# A minibinder against a GldM domain protein

The target was a gliding motility-associated protein from a Flavobacteriales bacterium, containing a GldM N-terminal domain.

Target sequence: MKLKLSVLLVAVSIVFACKNNREENTIKIDQLIYLHQQIENKFMDIDSVNLFLVYTKMTNDLKEIHYFTDSMDVETVNKITQAYQHLATFTEATQQFPIISTELIHSKKQLNNFKQDVSVGLIETAKFHDIYNEEQQILLNLNDILDSTFSNIHSKMIETENNYPIVDSIVEHFKQIKITNSVNQ

Starting binder, 93 residues: MSEERAEEISKFFEDPGALWVGQHGVIRTLKNIKKNNPDVLDEEKYEELYEKIIELDLEDIKELFFKVLDLVENGESDEVIVKTVEDYLKEKE

Backbone model:
Amino acid sequence: MKLKLSVLLVAVSIVFACKNNREENTIKIDQLIYLHQQIENKFMDIDSVNLFLVYTKMTNDLKEIHYFTDSMDVETVNKITQAYQHLATFTEATQQFPIISTELIHSKKQLNNFKQDVSVGLIETAKFHDIYNEEQQILLNLNDILDSTFSNIHSKMIETENNYPIVDSIVEHFKQIKITNSVNQ
Amino acid sequence: MSEERAEEISKFFEDPGALWVGQHGVIRTLKNIKKNNPDVLDEEKYEELYEKIIELDLEDIKELFFKVLDLVENGESDEVIVKTVEDYLKEKE
């Protein structure tokens, strides 16, 4: 009787301790899910359609200008370069956008799976800490890339759009010269 | 939607990055509806649509994005936009 009772008390204590560890670990994972949500919210605030339209407009204009480069003086080239000074920023932003999108989607799934595995007791304590640290590092890296890549991106887009008339006027001027020369030949 | 704008956007979807921008544009629209009009789109329904949208291929997201963009530009209600997304995703199941 007393020996069976002692085994029962030990078994109950082990189950109670396991439940407390799961609850504490689930709360820590919720902190990572919250961090992911904050990063995702910043990413969703980007006007991605306009970003890619601005980039496409700039690259199309520069492609047309390439056909006229032999006819342009240095001062005209410098006006275009200054008007489109953010091209390198937009090039990096458009290259990073699909990478960040994919990693945010994958991280969301990984965190949800991690939380589920912890809640049903599938994760040992040492393995929990390894997975937790790895997922946290992924999120911190994503946040750093997001902040550096898209710094002031909306104001840079507005500045670039305000310069469209300068570049459009130059492109149209040289198109008319080219058309006139073709007719005279 | 004007023919000039439709052509510009159609050329955009020829680029390799268009899948991700289409997904982002649709999801961003839904997130804004959830924020501004939670009676139309609550968190649970938003997450359900999110999970389906990220599984669409390029041709499907292009089609959905054009539908959503046209509704937004015409000033359609949030109810119409959400219904359109729901109906589109149902059709693709």
């Amino acid at each position: 009787m007393k020996l069976k009772l002692s085994v029962l008390l030990v078994a109950v204590s082990i189950v109670f301790a396991c439940k407390n560890n799961r609850e504490e670990n689930t709360i820590k994972i919720d902190q990572l899910i919250y961090l992911h949500q904050q990063i995702e919210n910043k990413f969703m605030d980007i006007d991605s359609v306009n970003l890619f339209l601005v980039y496409t407009k700039m690259t199309n204009d520069l492609k047309e200008i390439h056909y006229f480069t032999d006819s342009m003086d240095v001062e005209t080239v410098n006006k275009i370069t200054q008007a489109y000074q953010h091209l390198a920023t937009f090039t990096e932003a458009t290259q990073q956008f699909p990478i960040i999108s994919t990693e945010l989607i994958h991280s969301k799934k990984q965190l949800n799976n991690f939380k589920q595995d912890v809640s049903v007791g599938l994760i040992e304590t040492a393995k929990f800490h390894d997975i937790y640290n790895e997922e946290q590092q992924i999120l911190l890296n994503l946040n750093d890339i997001l902040d550096s890549t898209f710094s002031n991106i909306h104001s840079k887009m507005i500045e670039t759009e305000n310069n469209y008339p300068i570049v459009d006027s130059i492109v149209e001027h040289f198109k008319q010269i080219k058309i006139t020369n073709s007719v005279n030949q | 939607m004007s023919e000039e704008r439709a052509e510009e956007i159609s050329k955009f979807f020829e680029d390799p990055g268009a899948l991700w921008v289409g997904q982002h544009g649709v999801i961003r629209t839904l997130k804004n509806i959830k924020k501004n009009n939670p009676d139309v789109l609550d968190e649970e329904k938003y997450e359900e649509l999110y999970e389906k949208i990220i599984e669409l291929d390029l041709e499907d997201i292009k089609e959905l994005f054009f539908k959503v963009l046209d509704l937004v530009e015409n000033g359609e209600s949030d109810e119409v936009i959400v219904k359109t997304v729901e109906d589109y995703l149902k059709e693709k199941e």

The site was mostly helical. On the target, F43, M44, V49, F52, F97, P98 and I105 offered a hydrophobic surface, accompanied by polar residues such as E40, N41, S48 and K108. The binder laid helix 2 across it, with further contacts from helices 1, 3 and 4. Every structure and outcome here came from computation, and none from the bench.

Each trial was compared with the baseline, the best design up to that point.

## Helix 2 and the target's S48

We began with H24Q, and predicted affinity decreased sharply. The binder's histidine had rested against the target's F43, M44, S48 and F97, hydrogen bonding to S48 and the F43 backbone. With glutamine, no reliable pose emerged. The starting design may have depended on that compact ring, which combines packing with polar bonds.

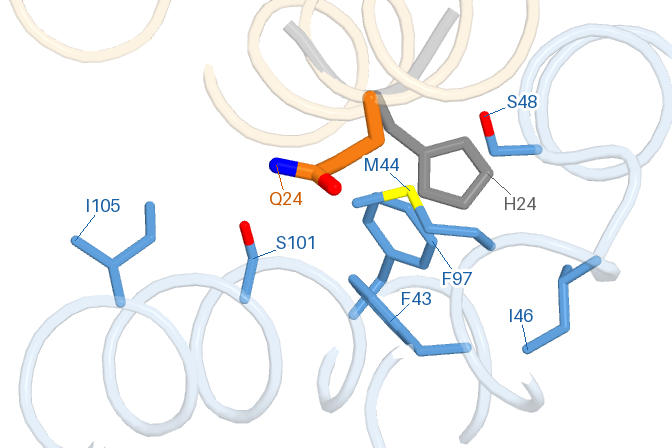
H24Q laid onto the earlier pose near the target's F43, M44, S48 and F97, with the old side chain gray, the new one orange and target residues blue. These views use one predicted model apiece and draw its polar contacts as dashes; the text counts only contacts that most of the models share.

## Helix 1 and the nearby loop

The second trial, E8W, had a strongly negative predicted effect. Glutamate had only grazed the target's L53, whereas tryptophan lay against Y55 and T94, with the binder in a different pose. The bulky ring apparently favored another docking arrangement.

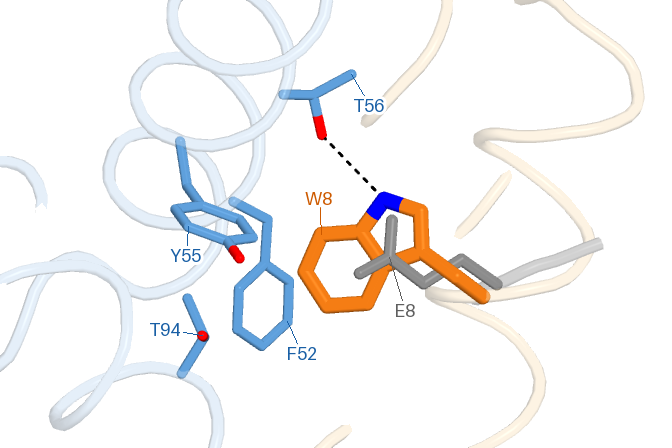
E8W near the target's Y55 and T94, with the old binder laid onto the new pose.

With E8D, predicted affinity also fell steeply. Aspartate brushed the target's L53 just as glutamate had. Elsewhere, the binder's Y50 traded packing against target K108 for packing against E40, and its R28 gained a hydrogen bond to the target's D45 backbone. These shifts did not readily explain so large a drop.

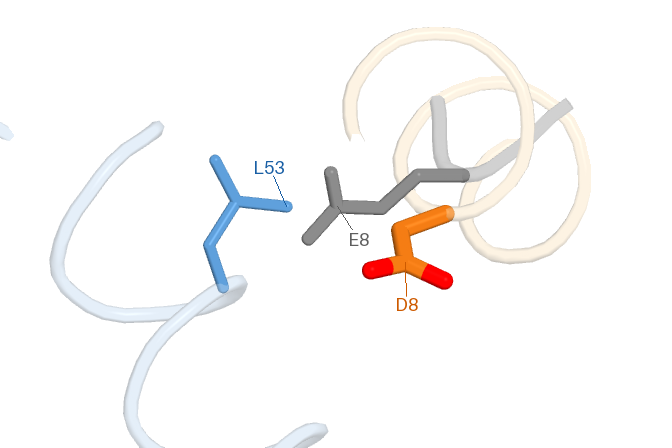
E8D beside the target's L53.

Next came D15Y, and the predicted effect was negative. This loop position went from having no lasting contact to leaning on the target's T56. An added contact was evidently no guarantee of improvement, and the cause of the loss was unclear.

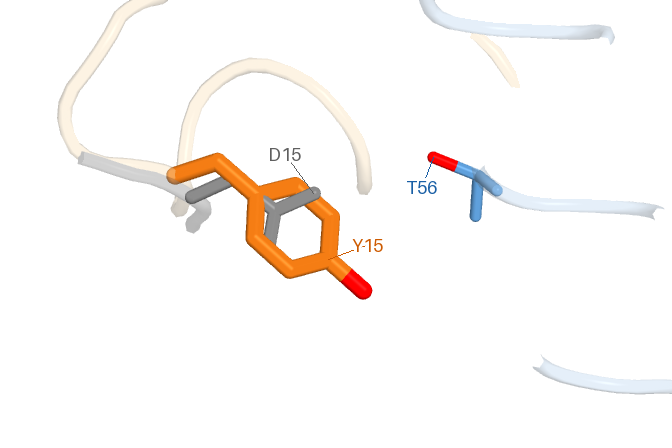
D15Y beside the target's T56.

## The surface around the target's V49 and F97

The fifth trial paired V21I with F65A, and predicted affinity decreased greatly. The binder's V21 had nestled among the target's S48, V49, F52 and F97, while its F65, on helix 4, covered V49. The variant had no dependable pose. Isoleucine may have crowded a snug site, or alanine may have left a gap, but the trial could not separate the two.

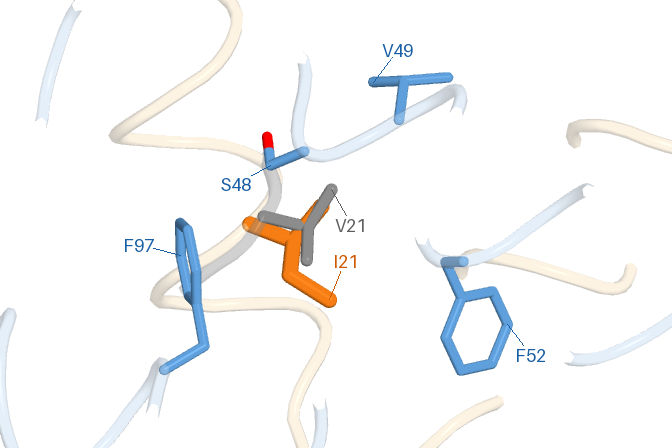
V21I among the target's S48, V49, F52 and F97.

For W20Y, on helix 2, the predicted effect was positive. Tyrosine kept tryptophan's contacts with the target's F97 and P98 and also reached S101. A narrower ring with a polar tip plausibly suited this border between hydrophobic and polar surface. Y20 entered the baseline.

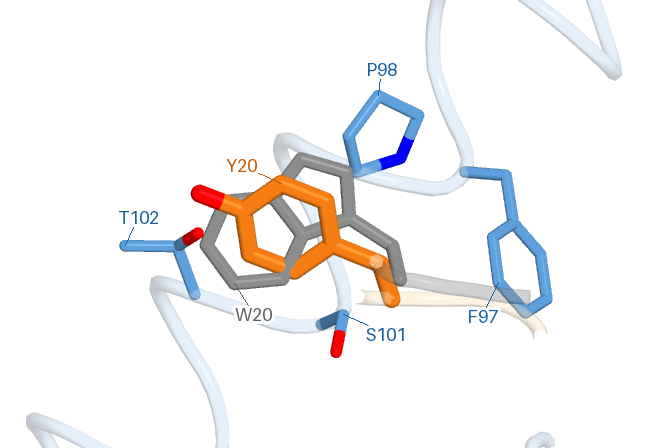
W20Y near the target's F97, P98, S101 and T102.

## The flanks on helices 1 and 3

When E8D was tried on this new baseline, predicted affinity was essentially unchanged. Glutamate now sat against the target's L53, and aspartate touched it only lightly. Notice that the same replacement had been very costly earlier, so its effect seemed to depend on the rest of the binder.

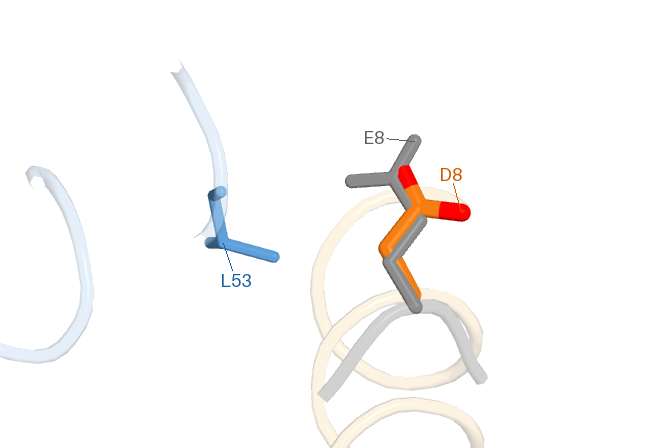
E8D and the target's L53.

Y50P brought a large decrease in predicted affinity. Tyrosine had lain along the target's K108, but proline made no steady contact. The binder's Y20 also lost target F97, although its K31 gained a hydrogen bond to the target's N41 backbone. Proline lacks a backbone NH, so it may have distorted helix 3 as well as removing the ring.

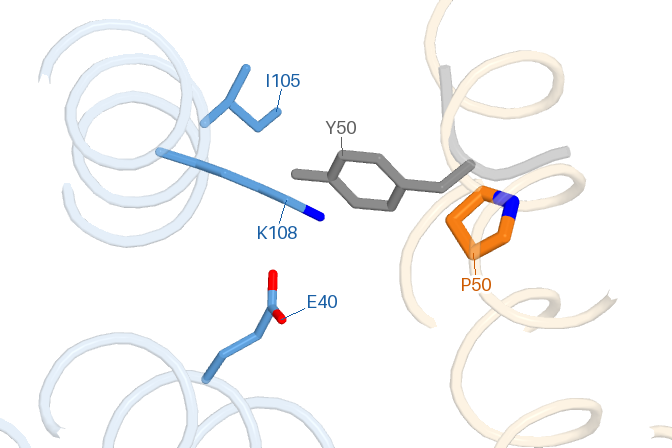
Y50P near the target's E40, I105 and K108.

Reversing a charge with E47K had a negative predicted effect. The binder's glutamate had formed a salt bridge with target K108, while lysine merely skimmed Q37. Contacts on helix 2 shifted too: R28 gained a salt bridge to the target's D47, but Y20 lost target F97. Placing a positive charge near K108 was a likely cause of the decline.

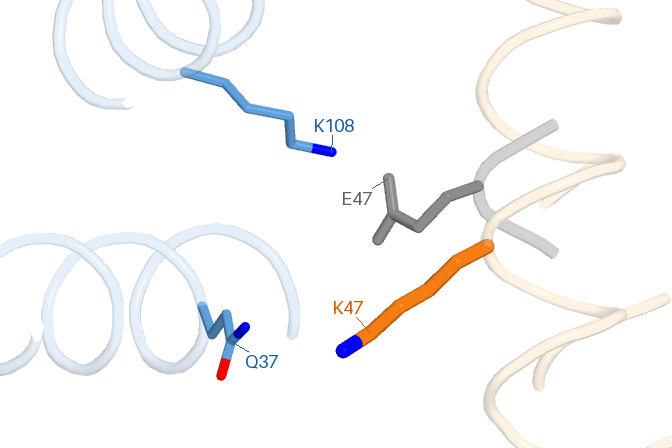
E47K with the target's Q37 and K108.

## Along helix 2, with support from helix 1

In the tenth trial, R28K, predicted affinity increased. Arginine had lain against the target's M44 and hydrogen bonded to the backbone of M44 and D45. Lysine kept the packing without those bonds in this model, so the contacts did not account for the gain. K28 was carried forward.

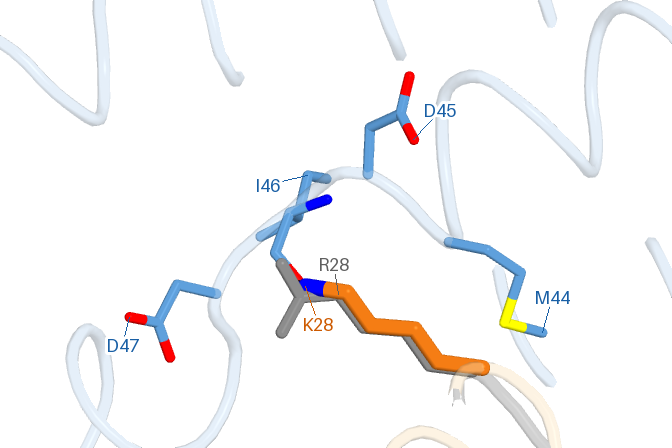
R28K beside the target's M44, D45, I46 and D47.

F12M and Y20R came together, and their predicted effect was positive. On helix 1, phenylalanine had contacted the target's F52, and the flexible methionine reached both F52 and V49. Arginine lay along the target's F97, P98 and S101 and added a hydrogen bond to T102, as suits a long chain with a polar end. Neither replacement could be credited alone, and both joined the baseline.

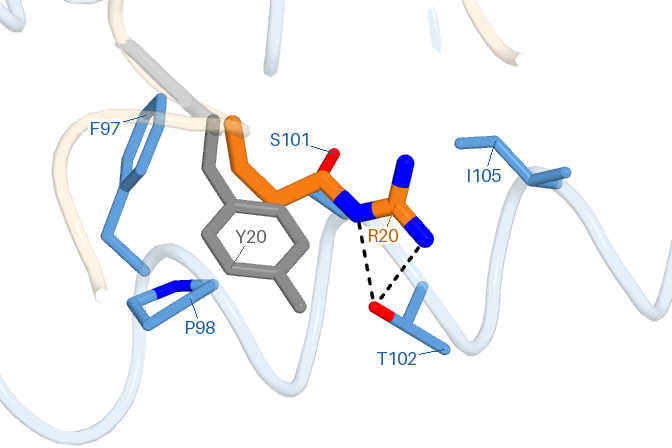
Y20R near the target's F97, P98, S101 and T102.

E8A left predicted affinity about where it was. Alanine, like glutamate, made only glancing contact with the target's L53, suggesting that this baseline had little need of an acid there. E8 stayed.

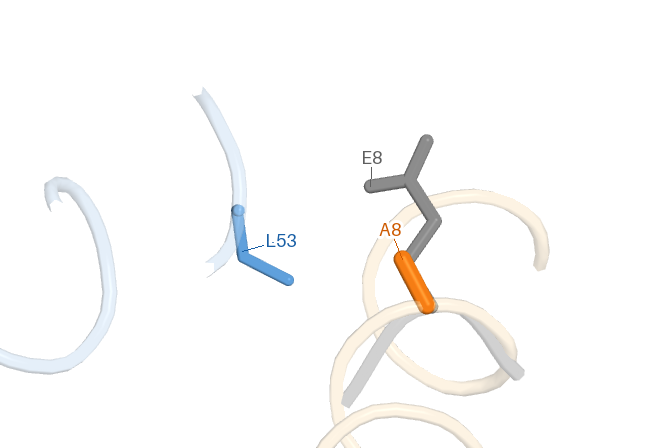
E8A next to the target's L53.

## The target's P98, S101 and T102

With R20N, the predicted effect was neutral. Asparagine preserved the contacts with the target's F97, P98 and S101 and hydrogen bonded to both S101 and T102. Farther away, a salt bridge between binder E55 and target K109 disappeared. Arginine's length and charge appeared dispensable, although R20 remained in the baseline.

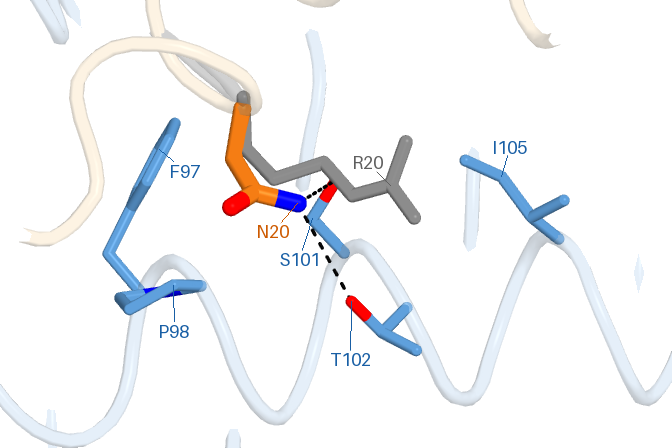
R20N with the target's F97, P98, S101 and T102.

Predicted affinity decreased with R20L. Leucine still met the target's P98 and S101, but it lost F97 and could not reproduce the hydrogen bond to T102. A purely hydrophobic, branched side chain seemed a poorer match for this partly polar patch.

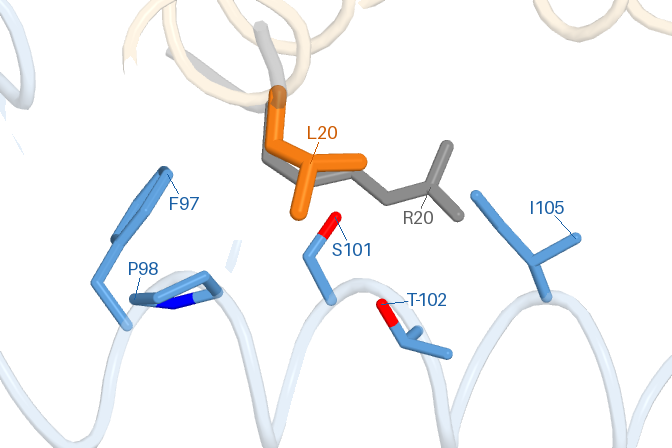
R20L near the target's F97, P98, S101 and T102.

R20H made no appreciable difference to predicted affinity. Histidine held on to the target's F97, P98 and S101, and hydrogen bonded to S101 in place of T102. Taken together, the variants suggested that position 20 did best by spanning F97 to S101 while offering a polar group. Arginine was retained.

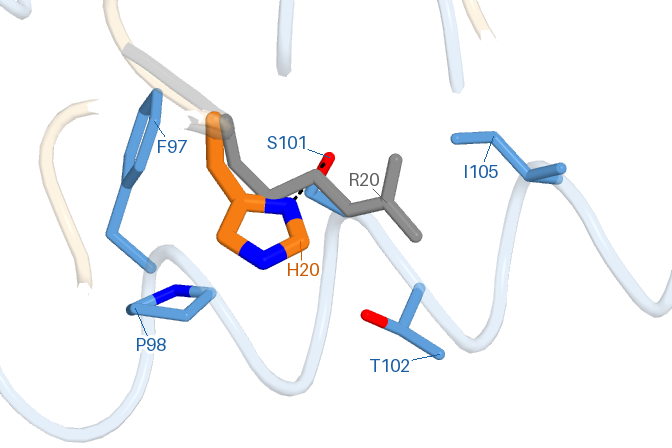
R20H beside the target's F97, P98, S101 and T102.

## The target's S48, L53 and I105

Combining H24Q with I54V had a negligible predicted effect, and the baseline stood. Glutamine kept histidine's contacts with the target's M44 and F97 and its hydrogen bond to S48, but lost F43. On helix 3, valine met the target's I105 as isoleucine had. Recall that H24Q had left the starting design without a reliable pose. Perhaps the replacements adopted since then made the interface more tolerant, though a contribution from I54V could not be excluded.

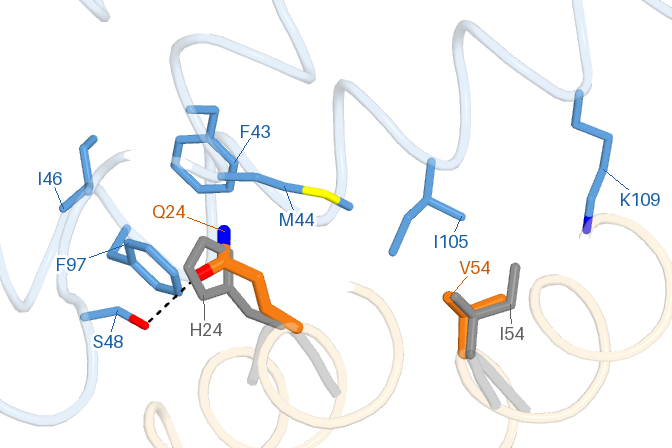
H24Q and I54V with the target's F43, M44, S48, F97 and I105.

For I9L, predicted affinity held roughly steady. Isoleucine on helix 1 had just reached the target's V49 and L53, and leucine settled more fully against L53. Meanwhile, the binder's K31 lost its salt bridge to target E40. The changes may have offset each other, and I9 was kept.

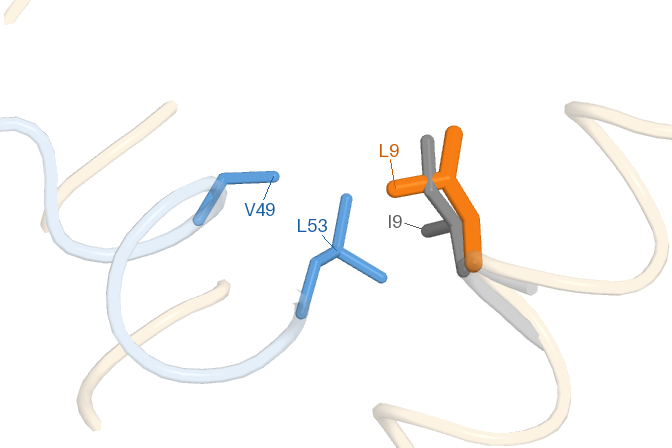
I9L near the target's V49 and L53.

I54V on its own was also neutral for predicted affinity and was not adopted. The smaller valine still reached the target's I105, and the binder's Y50 gained a hydrogen bond to target E40. Either branched hydrophobic residue seemed adequate here.

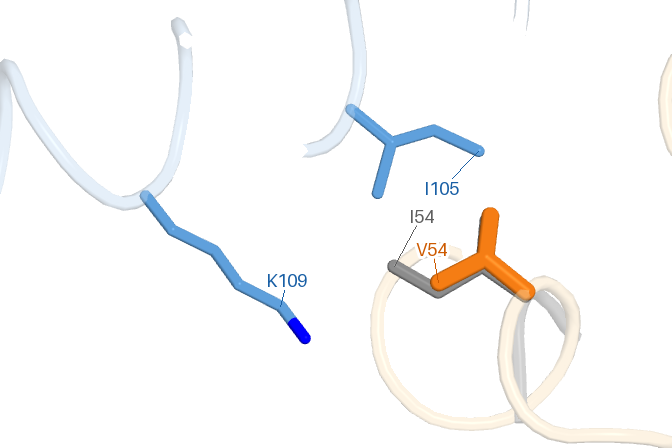
I54V beside the target's I105 and K109.

## The whole interface

The best design was the one from the eleventh trial, differing from the start by F12M, W20R and R28K. Its predicted affinity was much higher than that of the starting binder, and its interface was modelled with confidence.

Final binder: MSEERAEEISKMFEDPGALRVGQHGVIKTLKNIKKNNPDVLDEEKYEELYEKIIELDLEDIKELFFKVLDLVENGESDEVIVKTVEDYLKEKE

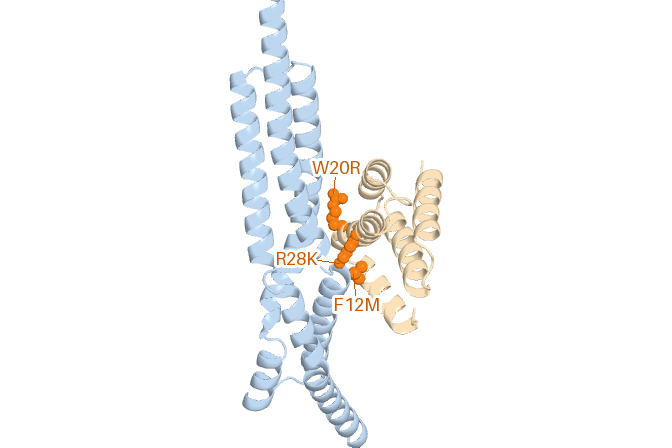
The final complex, with the target pale blue, the binder pale orange and the side chains that differ from the start shown as orange spheres.

So what did this target want? The predictions favored a hydrophobic center, with the binder's M12, V21 and F65 gathered around the target's V49, its I27 against M44, and isoleucine or valine at 54 against I105. At position 20, they favored a side chain that covered the target's F97 and P98 and hydrogen bonded to S101 or T102, as arginine, asparagine and histidine all did. Histidine was the safer choice at 24, bonding to the target's S48 and F43 backbone. Lysine was preferred to arginine at 28, where it lay against target M44 and, in the final model, also bonded to its backbone.

Around that center, the favored design matched charges: binder K31 with target E40, binder E47 with target K108, and binder E55 with target K109, while the binder's Y50 rested along K108. The predictions argued against proline at 50, lysine at 47, leucine at 20 and the pairing of V21I with F65A. They also disfavored large aromatic residues at the peripheral positions 8 and 15, even though those rings found new contacts on the target.